Designing an antibody against bacterial ribosome hibernation promoting factor

The antibody covers a largely helical face of ribosome hibernation promoting factor, along with an adjoining loop and a short stretch of strand. This surface mixes hydrophobic side chains with acidic and basic ones. The binder is an Fv, the paired variable domains of a heavy and a light chain.

Target sequence: MKVELTSRHYEVPDRVKKYVNDEVSKLEKIHSKIVNCKVILDKSKEGEMAEINLHVSQKDFVISETSDDIIKSIDLAVAKMERQLKRFKGKRYSNARAINSRENL

Starting design: VH: EVQLVQSGAEVKKPGASVKVSCKASGYNFTDNYYHWVRQAPGQGLEWIGYIFPPIEYITYARKFQGRVTMTADTSTSTVYMELSSLRSEDTAVYYCAREKKFGGSEFDYWGQGTLVTVSS VL: DVQVTQSPSSLSASVGDRVTITCRSSQSVRRSNRNDYLSWYLHKPGKAPQLLIYEASNRASGVPDRFSGSGSGTDFTLTISSLQPEDFATYYCQQNHRSPYTFGQGTKVEIK

Structure prediction before any mutation:
Amino acid sequence: MKVELTSRHYEVPDRVKKYVNDEVSKLEKIHSKIVNCKVILDKSKEGEMAEINLHVSQKDFVISETSDDIIKSIDLAVAKMERQLKRFKGKRYSNARAINSRENL
Amino acid sequence: EVQLVQSGAEVKKPGASVKVSCKASGYNFTDNYYHWVRQAPGQGLEWIGYIFPPIEYITYARKFQGRVTMTADTSTSTVYMELSSLRSEDTAVYYCAREKKFGGSEFDYWGQGTLVTVSS
Amino acid sequence: DVQVTQSPSSLSASVGDRVTITCRSSQSVRRSNRNDYLSWYLHKPGKAPQLLIYEASNRASGVPDRFSGSGSGTDFTLTISSLQPEDFATYYCQQNHRSPYTFGQGTKVEIK
């Protein structure tokens, strides 16, 4: 998986760059066919934003989270992306049992 | 069971430093943020800052910037807060508190508190 | 910084009374996900603070259902529907929206 990190209005410390790479790399454990991942970090008057753009086979997933702390925003964005990937993978294998639940697996 | 166990009470003179420890047990230490909060006699709760141990990412309240240092030791599941240049108004009970990585930012478990007394 | 102001500073009530405590923040604690980042804690002398309510209205695990939280944006209320002897304590609200994560000044609940 190829990871591109872009920052806007924000100089990203090396500790945060490494954290981004480590956390998004975990997504490969859920789905092996991730082509690339673009991460955008931004700081504005609205807060600190982390956006993850994930290209998986023929489908794009986009999650954006804003909070007062970039680490928390990264954590939330990764957690939501994991949930999206699990639902995507689960639909491929569980469609025959068709009672979809809002329950987290 | 989730526990946060703090070091014992301390008596210090003005100008000294104190280092308080907070040992976590019963859960995955690295999936959490650790906050420090204090309560001076007759006062409310005051937030000091937090540390995210996996990368030692730290945020301090402006009031404490320059006097507080937070560290973590993942091998012992322990966070530390050191407060320097102590004054009598730093006399307080100091608490550590846990915030789950994926929670709503609330502090769901707290240590028992550490009384720090600063007297001449 | 987001200031958080509680009212009242103290109150006296009898066992069985309905008690309400209000909390007002100087700025909205609501994020784009429409959650309100406001918590309530109970604190007794010599004990650790205890989480009661998170995200304005969610009861923490093990907290009796006589405790409820309500409100949104800037105005929040903790309600104790029927005060019990063990509820004698100081109560704090806290905003968890923006650092520094400020607390209200506290409300001391005394049983008559």
């Amino acid at each position: 998986m190829k990871v591109e990190l872009t920052s806007r209005h924000y100089e990203v410390p090396d500790r945060v760059k490494k954290y981004v790479n480590d956390e998004v790399s975990k997504l490969e454990k859920i789905h092996s066919k991730i082509v690339n991942c673009k991460v955008i970090l931004d700081k504005s008057k609205e807060g600190e934003m982390a956006e993850i753009n994930l290209h998986v086979s023929q489908k794009d997933f986009v999650i954006s989270e804003t909070s007062d702390d970039i680490i928390k925003s990264i954590d939330l964005a990764v957690a939501k992306m994991e949930r999206q990937l699990k639902r995507f993978k689960g639909k491929r294998y569980s469609n025959a049992r068709a009672i979809n639940s809002r329950e987290n697996l | 069971e989730v526990q946060l166990v703090q070091s014992g009470a301390e008596v210090k003179k003005p100008g000294a430093s104190v280092k308080v420890s907070c040992k976590a047990s019963g859960y995955n230490f690295t999936d959490n943020y650790y906050h420090w909060v204090r309560q001076a006699p007759g006062q409310g709760l005051e937030w000091i800052g937090y540390i995210f141990p996996p990368i030692e990412y730290i945020t301090y309240a402006r009031k404490f910037q320059g006097r507080v240092t937070m560290t973590a030791d993942t091998s012992t599941s322990t966070v530390y807060m050191e407060l320097s240049s102590l004054r009598s108004e730093d006399t307080a009970v100091y608490y550590c508190a846990r915030e789950k990585k994926f929670g709503g930012s609330e502090f769901d478990y707290w240590g028992q508190g550490t009384l720090v007394t600063v007297s001449s | 910084d987001v200031q958080v102001t509680q009212s009242p500073s103290s109150l006296s009530a009898s066992v069985g009374d309905r008690v309400t405590i209000t909390c007002r923040s100087s700025q909205s604690v609501r994020r784009s996900n429409r959650n309100d980042y406001l918590s309530w804690y109970l604190h007794k002398p010599g004990k650790a603070p205890q989480l009661l309510i998170y995200e304005a209205s969610n009861r923490a695990s093990g907290v009796p259902d006589r405790f409820s939280g309500s409100g949104s944006g800037t105005d929040f209320t903790l309600t104790i529907s029927s005060l019990q002897p063990e509820d004698f304590a100081t109560y704090y609200c806290q905003q968890n929206h923006r650092s520094p994560y400020t607390f209200g000044q506290g409300t001391k609940v005394e049983i008559k």

All structures and binding effects described here are computed predictions, not measurements. Numbering runs sequentially along each chain rather than following an antibody convention. Binder residues are marked heavy-chain or light-chain, and unmarked residues belong to the target.

The first variant combines heavy-chain F102A with light-chain R31L+H97K. Heavy-chain Phe102 rests against target Ala79. Light-chain Arg31 grazes Thr66, Ser67 and Asp68, and light-chain His97 just reaches Asp68. What do these replacements do to binding?

Result: They improve predicted binding, and all three are carried forward. Heavy-chain Ala102 sits against Asp75, light-chain Leu31 settles on Ser67, and light-chain Lys97 only brushes Asp68. A smaller side chain may fit the helix better, or leucine may suit the strand, but no single replacement can take the credit.

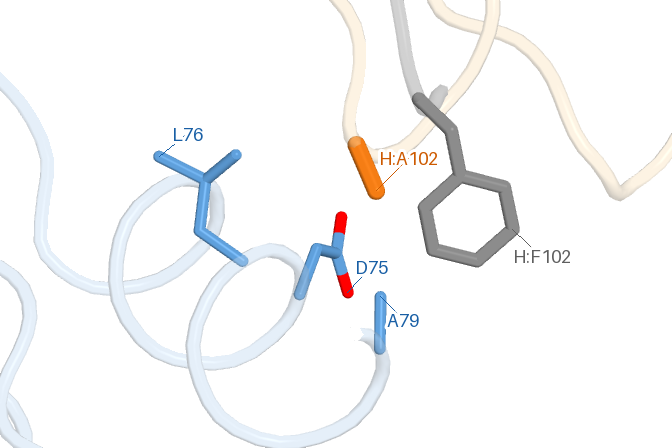
Heavy-chain F102A, with the old side chain in gray, the new one in orange, and target Asp75, Leu76 and Ala79 in blue. Only one of the repeated predictions is pictured each time, with dashes for its possible hydrogen bonds; the text follows the consensus of the predictions, so the two can differ.

In the best design so far, heavy-chain Phe52 lies against Tyr19 and Ile71, light-chain Ser32 skims Glu65 and Thr66, and light-chain Tyr101 hydrogen-bonds to Asp68 and Lys72. Is heavy-chain F52Y with light-chain S32M+Y101P bad news for binding?

Result: Yes, the prediction is very bad news, and the variant is dropped. Heavy-chain Tyr52 adds a hydrogen bond to Tyr19, but light-chain Met32 only grazes Thr66 and light-chain Pro101 makes no lasting contact. Losing the bonds to Asp68 and Lys72 is the likeliest cause.

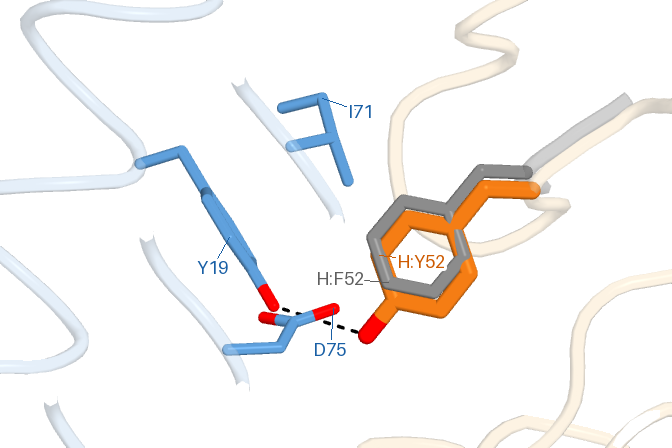
Heavy-chain F52Y beside target Tyr19, Ile71 and Asp75.

Heavy-chain Glu99 forms a salt bridge with Lys72, heavy-chain Gly104 has no regular partner, and light-chain Tyr37 brushes Leu76. Does heavy-chain E99D+G104S with light-chain Y37S make the antibody stick better?

Result: No, predicted binding is worse, so none is kept. Heavy-chain Asp99 retains the bridge, while neither serine engages the target. Lys72 loses its contacts with heavy-chain Tyr50 and light-chain Tyr101, perhaps because the shorter acid draws it out of place.

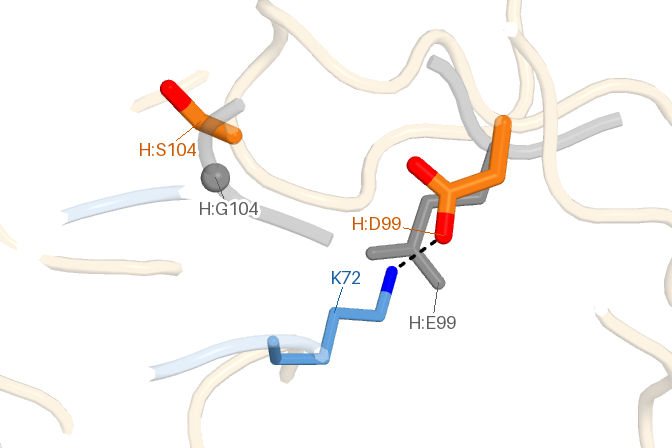
Heavy-chain E99D+G104S with target Lys72.

Heavy-chain Tyr33 lies against Ile71 and Lys72 and hydrogen-bonds to Asp75. Heavy-chain Ile55 touches Arg15, Tyr19 and Ile71, and light-chain Leu31 touches Ser67. How does binding respond to heavy-chain Y33V+I55F with light-chain L31S?

Result: It is predicted to suffer greatly, and the variant is discarded. No reliable binding arrangement emerges, so new contacts cannot be read. Valine cannot supply the tyrosine's hydrogen bond, though any of the three replacements could contribute.

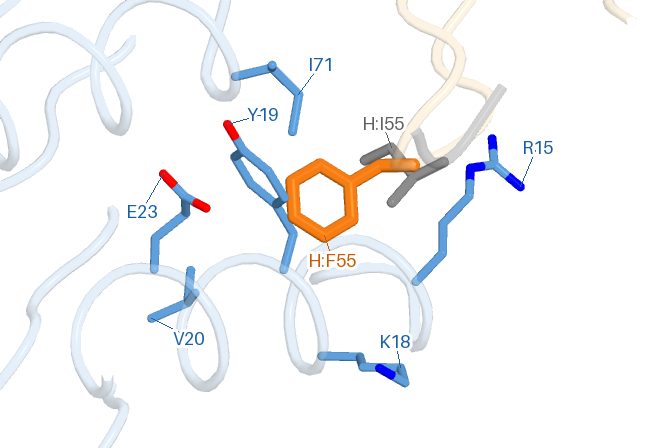
Heavy-chain I55F, laid onto the earlier design's pose, near target Arg15, Tyr19, Glu23 and Ile71.

Heavy-chain Lys101 forms a salt bridge with Glu23, hydrogen-bonds to Tyr19 and leans on Asp75, but also lies near the like charge of Lys26. Does heavy-chain K101H hurt binding?

Result: Yes, predicted binding falls sharply, and the lysine stays. The antibody can no longer be placed with confidence. Histidine is shorter and mostly uncharged, so it probably cannot replace the link to Glu23.

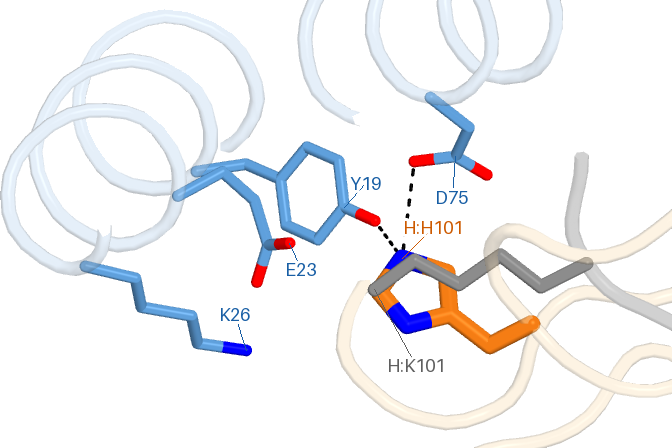
Heavy-chain K101H with target Tyr19, Glu23, Lys26 and Asp75.

Heavy-chain I55Y+E99Q with light-chain L31Q alters the isoleucine on Arg15, Tyr19 and Ile71, the glutamate paired with Lys72, and the leucine on Ser67. Does this variant hold the target more tightly?

Result: No, it is expected to bind far worse and is set aside. Its position on the target is uncertain. Removing the charge opposite Lys72 and crowding Tyr19 with a ring are both plausible causes.

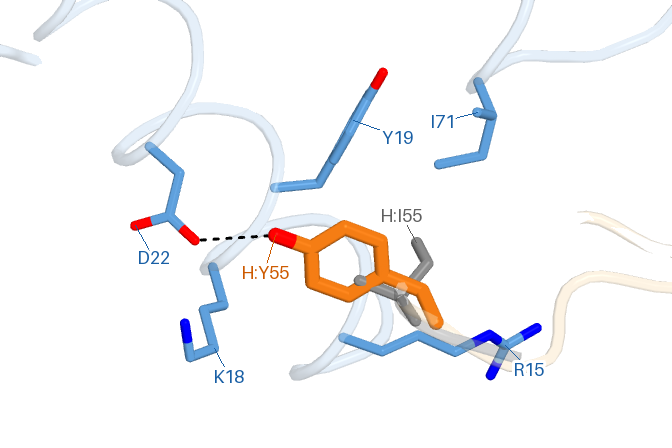
Heavy-chain I55Y among target Arg15, Lys18, Tyr19, Asp22 and Ile71.

Heavy-chain Y33S changes only the tyrosine that covers Ile71 and Lys72 and bonds to Asp75. What happens to binding?

Result: Modelled binding is badly impaired, and the tyrosine is retained. Heavy-chain Ser33 makes no persistent contact, and heavy-chain Tyr50 also comes away from Lys72. Serine has a hydroxyl too, but the ring seems necessary to carry that group to Asp75 and to flank the lysine.

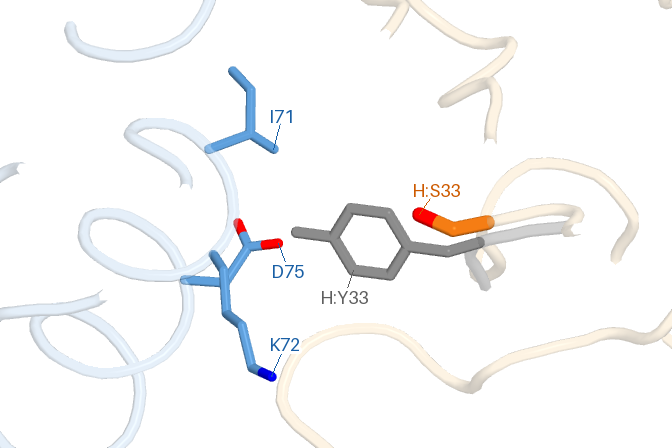
Heavy-chain Y33S with target Ile71, Lys72 and Asp75.

Heavy-chain Gly104, in the third binding loop of its chain, has no settled contact with the target. Is heavy-chain G104H bad news for binding?

Result: No, the prediction is good news, and this variant becomes the best design so far. The histidine has no settled contact either, while heavy-chain Tyr33 loses its packing on Ile71 and light-chain Arg98 its packing on Asp68. The contacts do not explain the gain. Replacing a flexible glycine might steady the loop, although serine here was part of a losing variant.

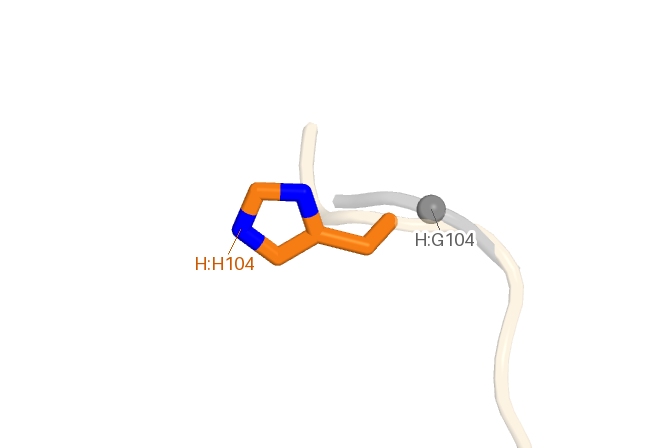
Heavy-chain G104H, with no target residue close enough to draw.

Heavy-chain Phe52 and heavy-chain Ile55 now both rest on Tyr19 and Ile71, and heavy-chain Gly103 grazes Leu76. Does heavy-chain F52L+I55F+G103S strengthen binding?

Result: No, computed binding is weaker, and the variant is dropped. Heavy-chain Phe55 covers Arg15, Tyr19 and Ile71 and has a backbone hydrogen bond with Arg15. However, heavy-chain Leu52 hardly reaches the target, heavy-chain Ser103 finds no partner, and heavy-chain Thr59 loses its bond to Asp69. The new packing apparently fails to repay these losses.

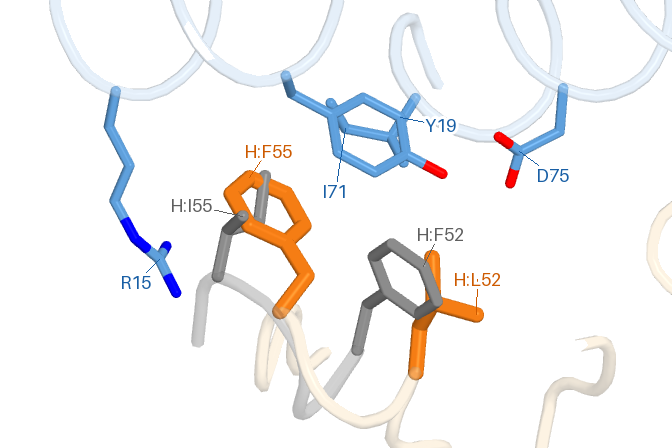
Heavy-chain F52L+I55F with target Arg15, Tyr19, Ile71 and Asp75.

Heavy-chain I55F now comes alone, replacing the isoleucine on Tyr19 and Ile71. What is the effect on binding?

Result: A large loss is predicted, with no dependable pose, so isoleucine stays. The ring does worse alone than in the previous combination, which suggests that the smaller heavy-chain Leu52 may have made room for it.

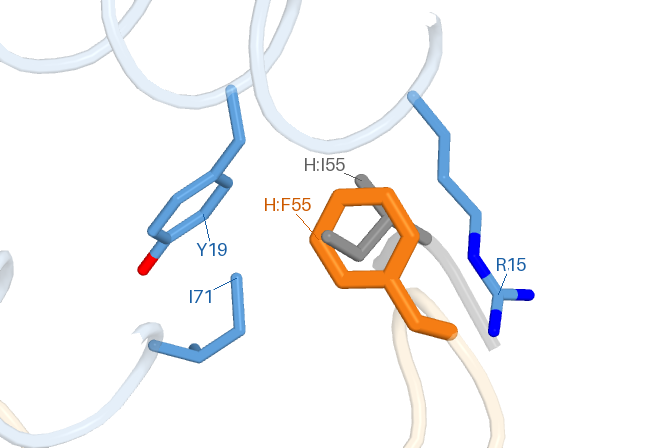
Heavy-chain I55F with target Arg15, Tyr19 and Ile71.

Heavy-chain Phe52 covers Tyr19 and Ile71, heavy-chain Glu56 brushes Arg15, and light-chain Asn35 has no stable contact. Does heavy-chain F52L+E56D with light-chain N35K harm binding?

Result: Yes, predicted binding declines, and none is kept. Heavy-chain Asp56 gains a backbone hydrogen bond with Arg15, and light-chain Lys35 remains unengaged. Heavy-chain Leu52 holds Tyr19 but not Ile71, so leucine is probably too small to span both.

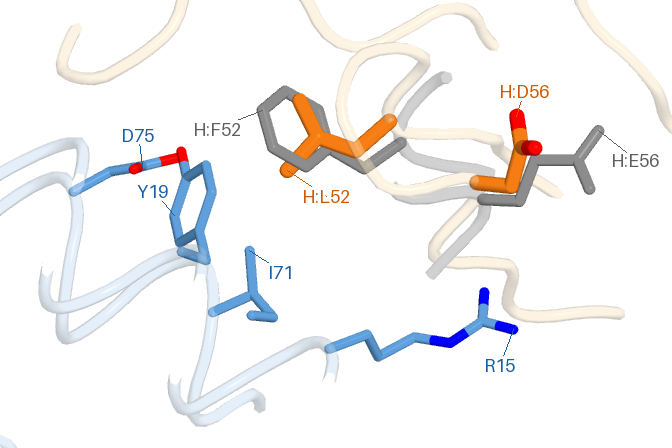
Heavy-chain F52L+E56D with target Arg15, Tyr19, Ile71 and Asp75.

Heavy-chain His35 lies just within reach of Lys72. Does heavy-chain H35W give a better grip?

Result: No, the expected grip is much worse, and histidine remains. Tryptophan makes no steady contact, and heavy-chain Tyr57 loses its hydrogen bond to Asp69, although heavy-chain Tyr33 regains Ile71. The bulky ring may disturb neighbouring antibody side chains.

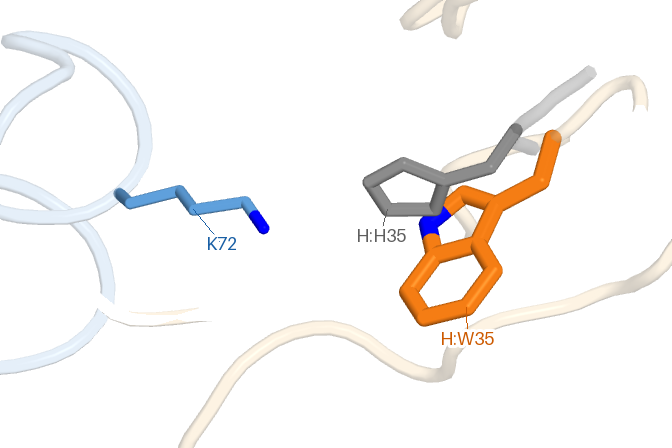
Heavy-chain H35W with target Lys72.

Light-chain Asn96 sits in its chain's third binding loop without engaging the target. What does light-chain N96L do to binding?

Result: Essentially no effect is predicted, and the replacement is not adopted. Leucine does not engage the target either, which probably explains the indifference.

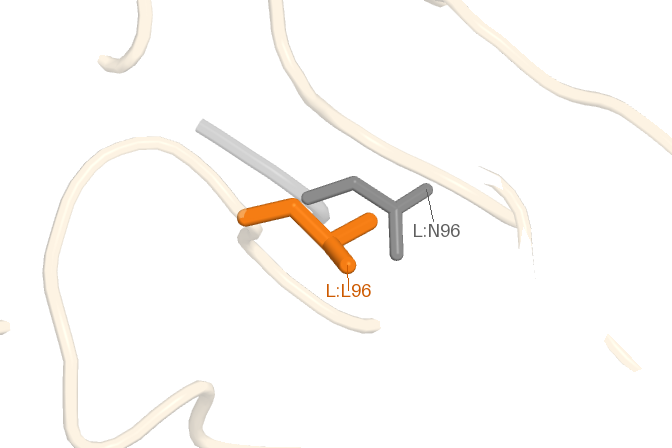
Light-chain N96L, with no target residue near enough to show.

Heavy-chain Tyr50 hydrogen-bonds to Asp69 and lies against both Asp69 and Lys72. Is heavy-chain Y50K bad news for binding?

Result: Yes, modelled binding worsens, and tyrosine is kept. The new lysine forms salt bridges with Asp68 and Asp69, but the ring's packing is gone. Although new hydrogen bonds appear elsewhere, those from heavy-chain Tyr33 to Asp75 and heavy-chain Tyr57 to Asp69 vanish. Matching the acidic loop's charge seems worth less than preserving this tyrosine network.

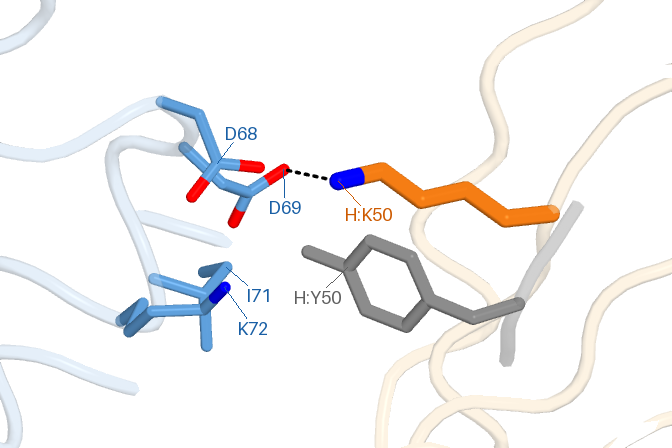
Heavy-chain Y50K with target Asp68, Asp69, Ile71 and Lys72.

Heavy-chain N28T+F52L+E56D replaces an asparagine with no regular contact, the phenylalanine on Tyr19 and Ile71, and the glutamate that grazes Arg15. Does the antibody stick better?

Result: No, predicted binding is far worse, and the variant is discarded. Heavy-chain Leu52 again misses Ile71, heavy-chain Asp56 only skims Arg15, and heavy-chain Thr28 stays unengaged. Lost packing probably contributes, but the contacts do not clearly explain why the drop exceeds that of the earlier variant containing heavy-chain F52L+E56D.

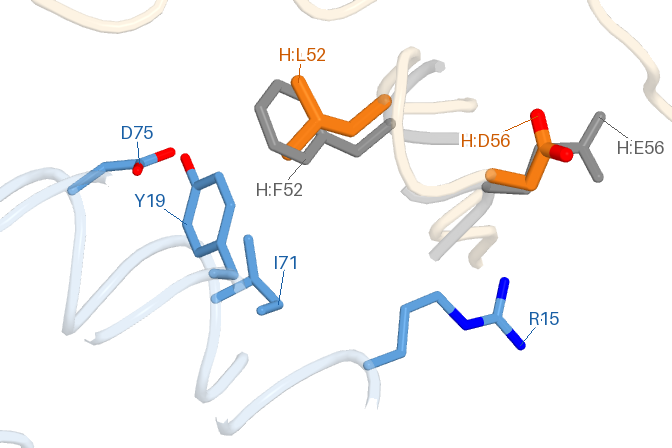
Heavy-chain F52L+E56D beside target Arg15, Tyr19, Ile71 and Asp75.

Heavy-chain Ile55 touches Tyr19 and Ile71, while heavy-chain Tyr57 spreads over Val16, Asp69, Ile70 and Ile71 and hydrogen-bonds to Asp69. Light-chain Ser32 brushes Thr66. How does heavy-chain I55W+Y57I with light-chain S32H affect binding?

Result: It impairs computed binding and is not kept. The antibody shifts, with heavy-chain Trp55 on Arg15, Val16, Tyr19 and Ile71, heavy-chain Ile57 on Asp69 and Ile71, and light-chain His32 on Ser64. Asp69 loses its hydrogen bonds to heavy-chain positions 50, 57 and 59, which probably outweighs new bonds to Arg83 and Glu65.

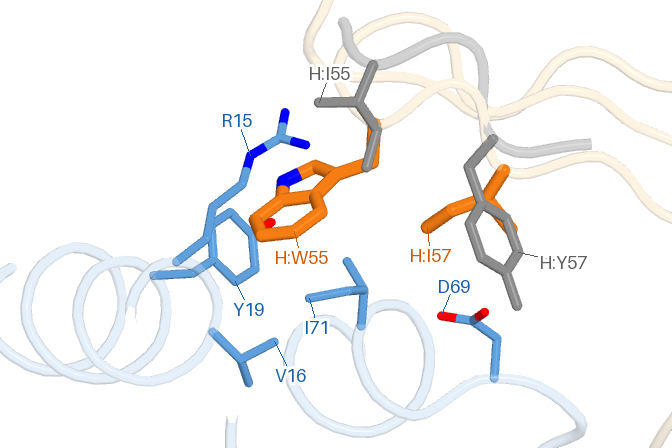
Heavy-chain I55W+Y57I, with the old binder laid onto the new pose, near target Arg15, Val16, Tyr19, Asp69 and Ile71.

The best design overall carries heavy-chain F102A+G104H and light-chain R31L+H97K. It is predicted to bind far better than the starting design, and its interface is modelled with confidence.

Final design: VH: EVQLVQSGAEVKKPGASVKVSCKASGYNFTDNYYHWVRQAPGQGLEWIGYIFPPIEYITYARKFQGRVTMTADTSTSTVYMELSSLRSEDTAVYYCAREKKAGHSEFDYWGQGTLVTVSS VL: DVQVTQSPSSLSASVGDRVTITCRSSQSVRLSNRNDYLSWYLHKPGKAPQLLIYEASNRASGVPDRFSGSGSGTDFTLTISSLQPEDFATYYCQQNKRSPYTFGQGTKVEIK

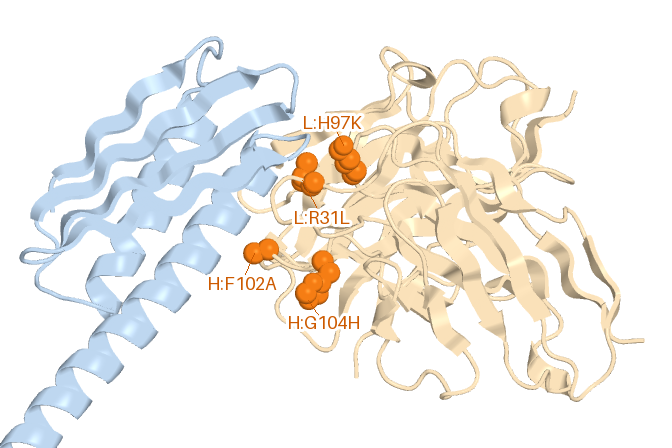
The whole final complex, with the target in pale blue, the binder in pale orange, and side chains that differ from the start as orange spheres.

What does this target want from a binder? The predictions favor surrounding target Lys72 with heavy-chain Glu99 and with tyrosines that also bond to nearby acids: heavy-chain Tyr33 to Asp75, heavy-chain Tyr50 to Asp69, and light-chain Tyr101 to Asp68. Heavy-chain Tyr57 and heavy-chain Thr59 add hydroxyls around Asp69, and the long, positive heavy-chain Lys101 reaches Glu23. On the hydrophobic patch at Tyr19 and Ile71, the favored pair is phenylalanine at heavy-chain 52 and the more compact isoleucine at heavy-chain 55.

The predicted gains come from outside this core: heavy-chain His104 on its own, and heavy-chain Ala102, light-chain Leu31 and light-chain Lys97 as a group. The predictions argue against aromatic rings at heavy-chain 55, tryptophan at heavy-chain 35, and combinations that shrink heavy-chain Phe52. They also disfavor shortening or neutralizing the salt-bridge partners and giving up the interface tyrosines, even in exchange for new salt bridges.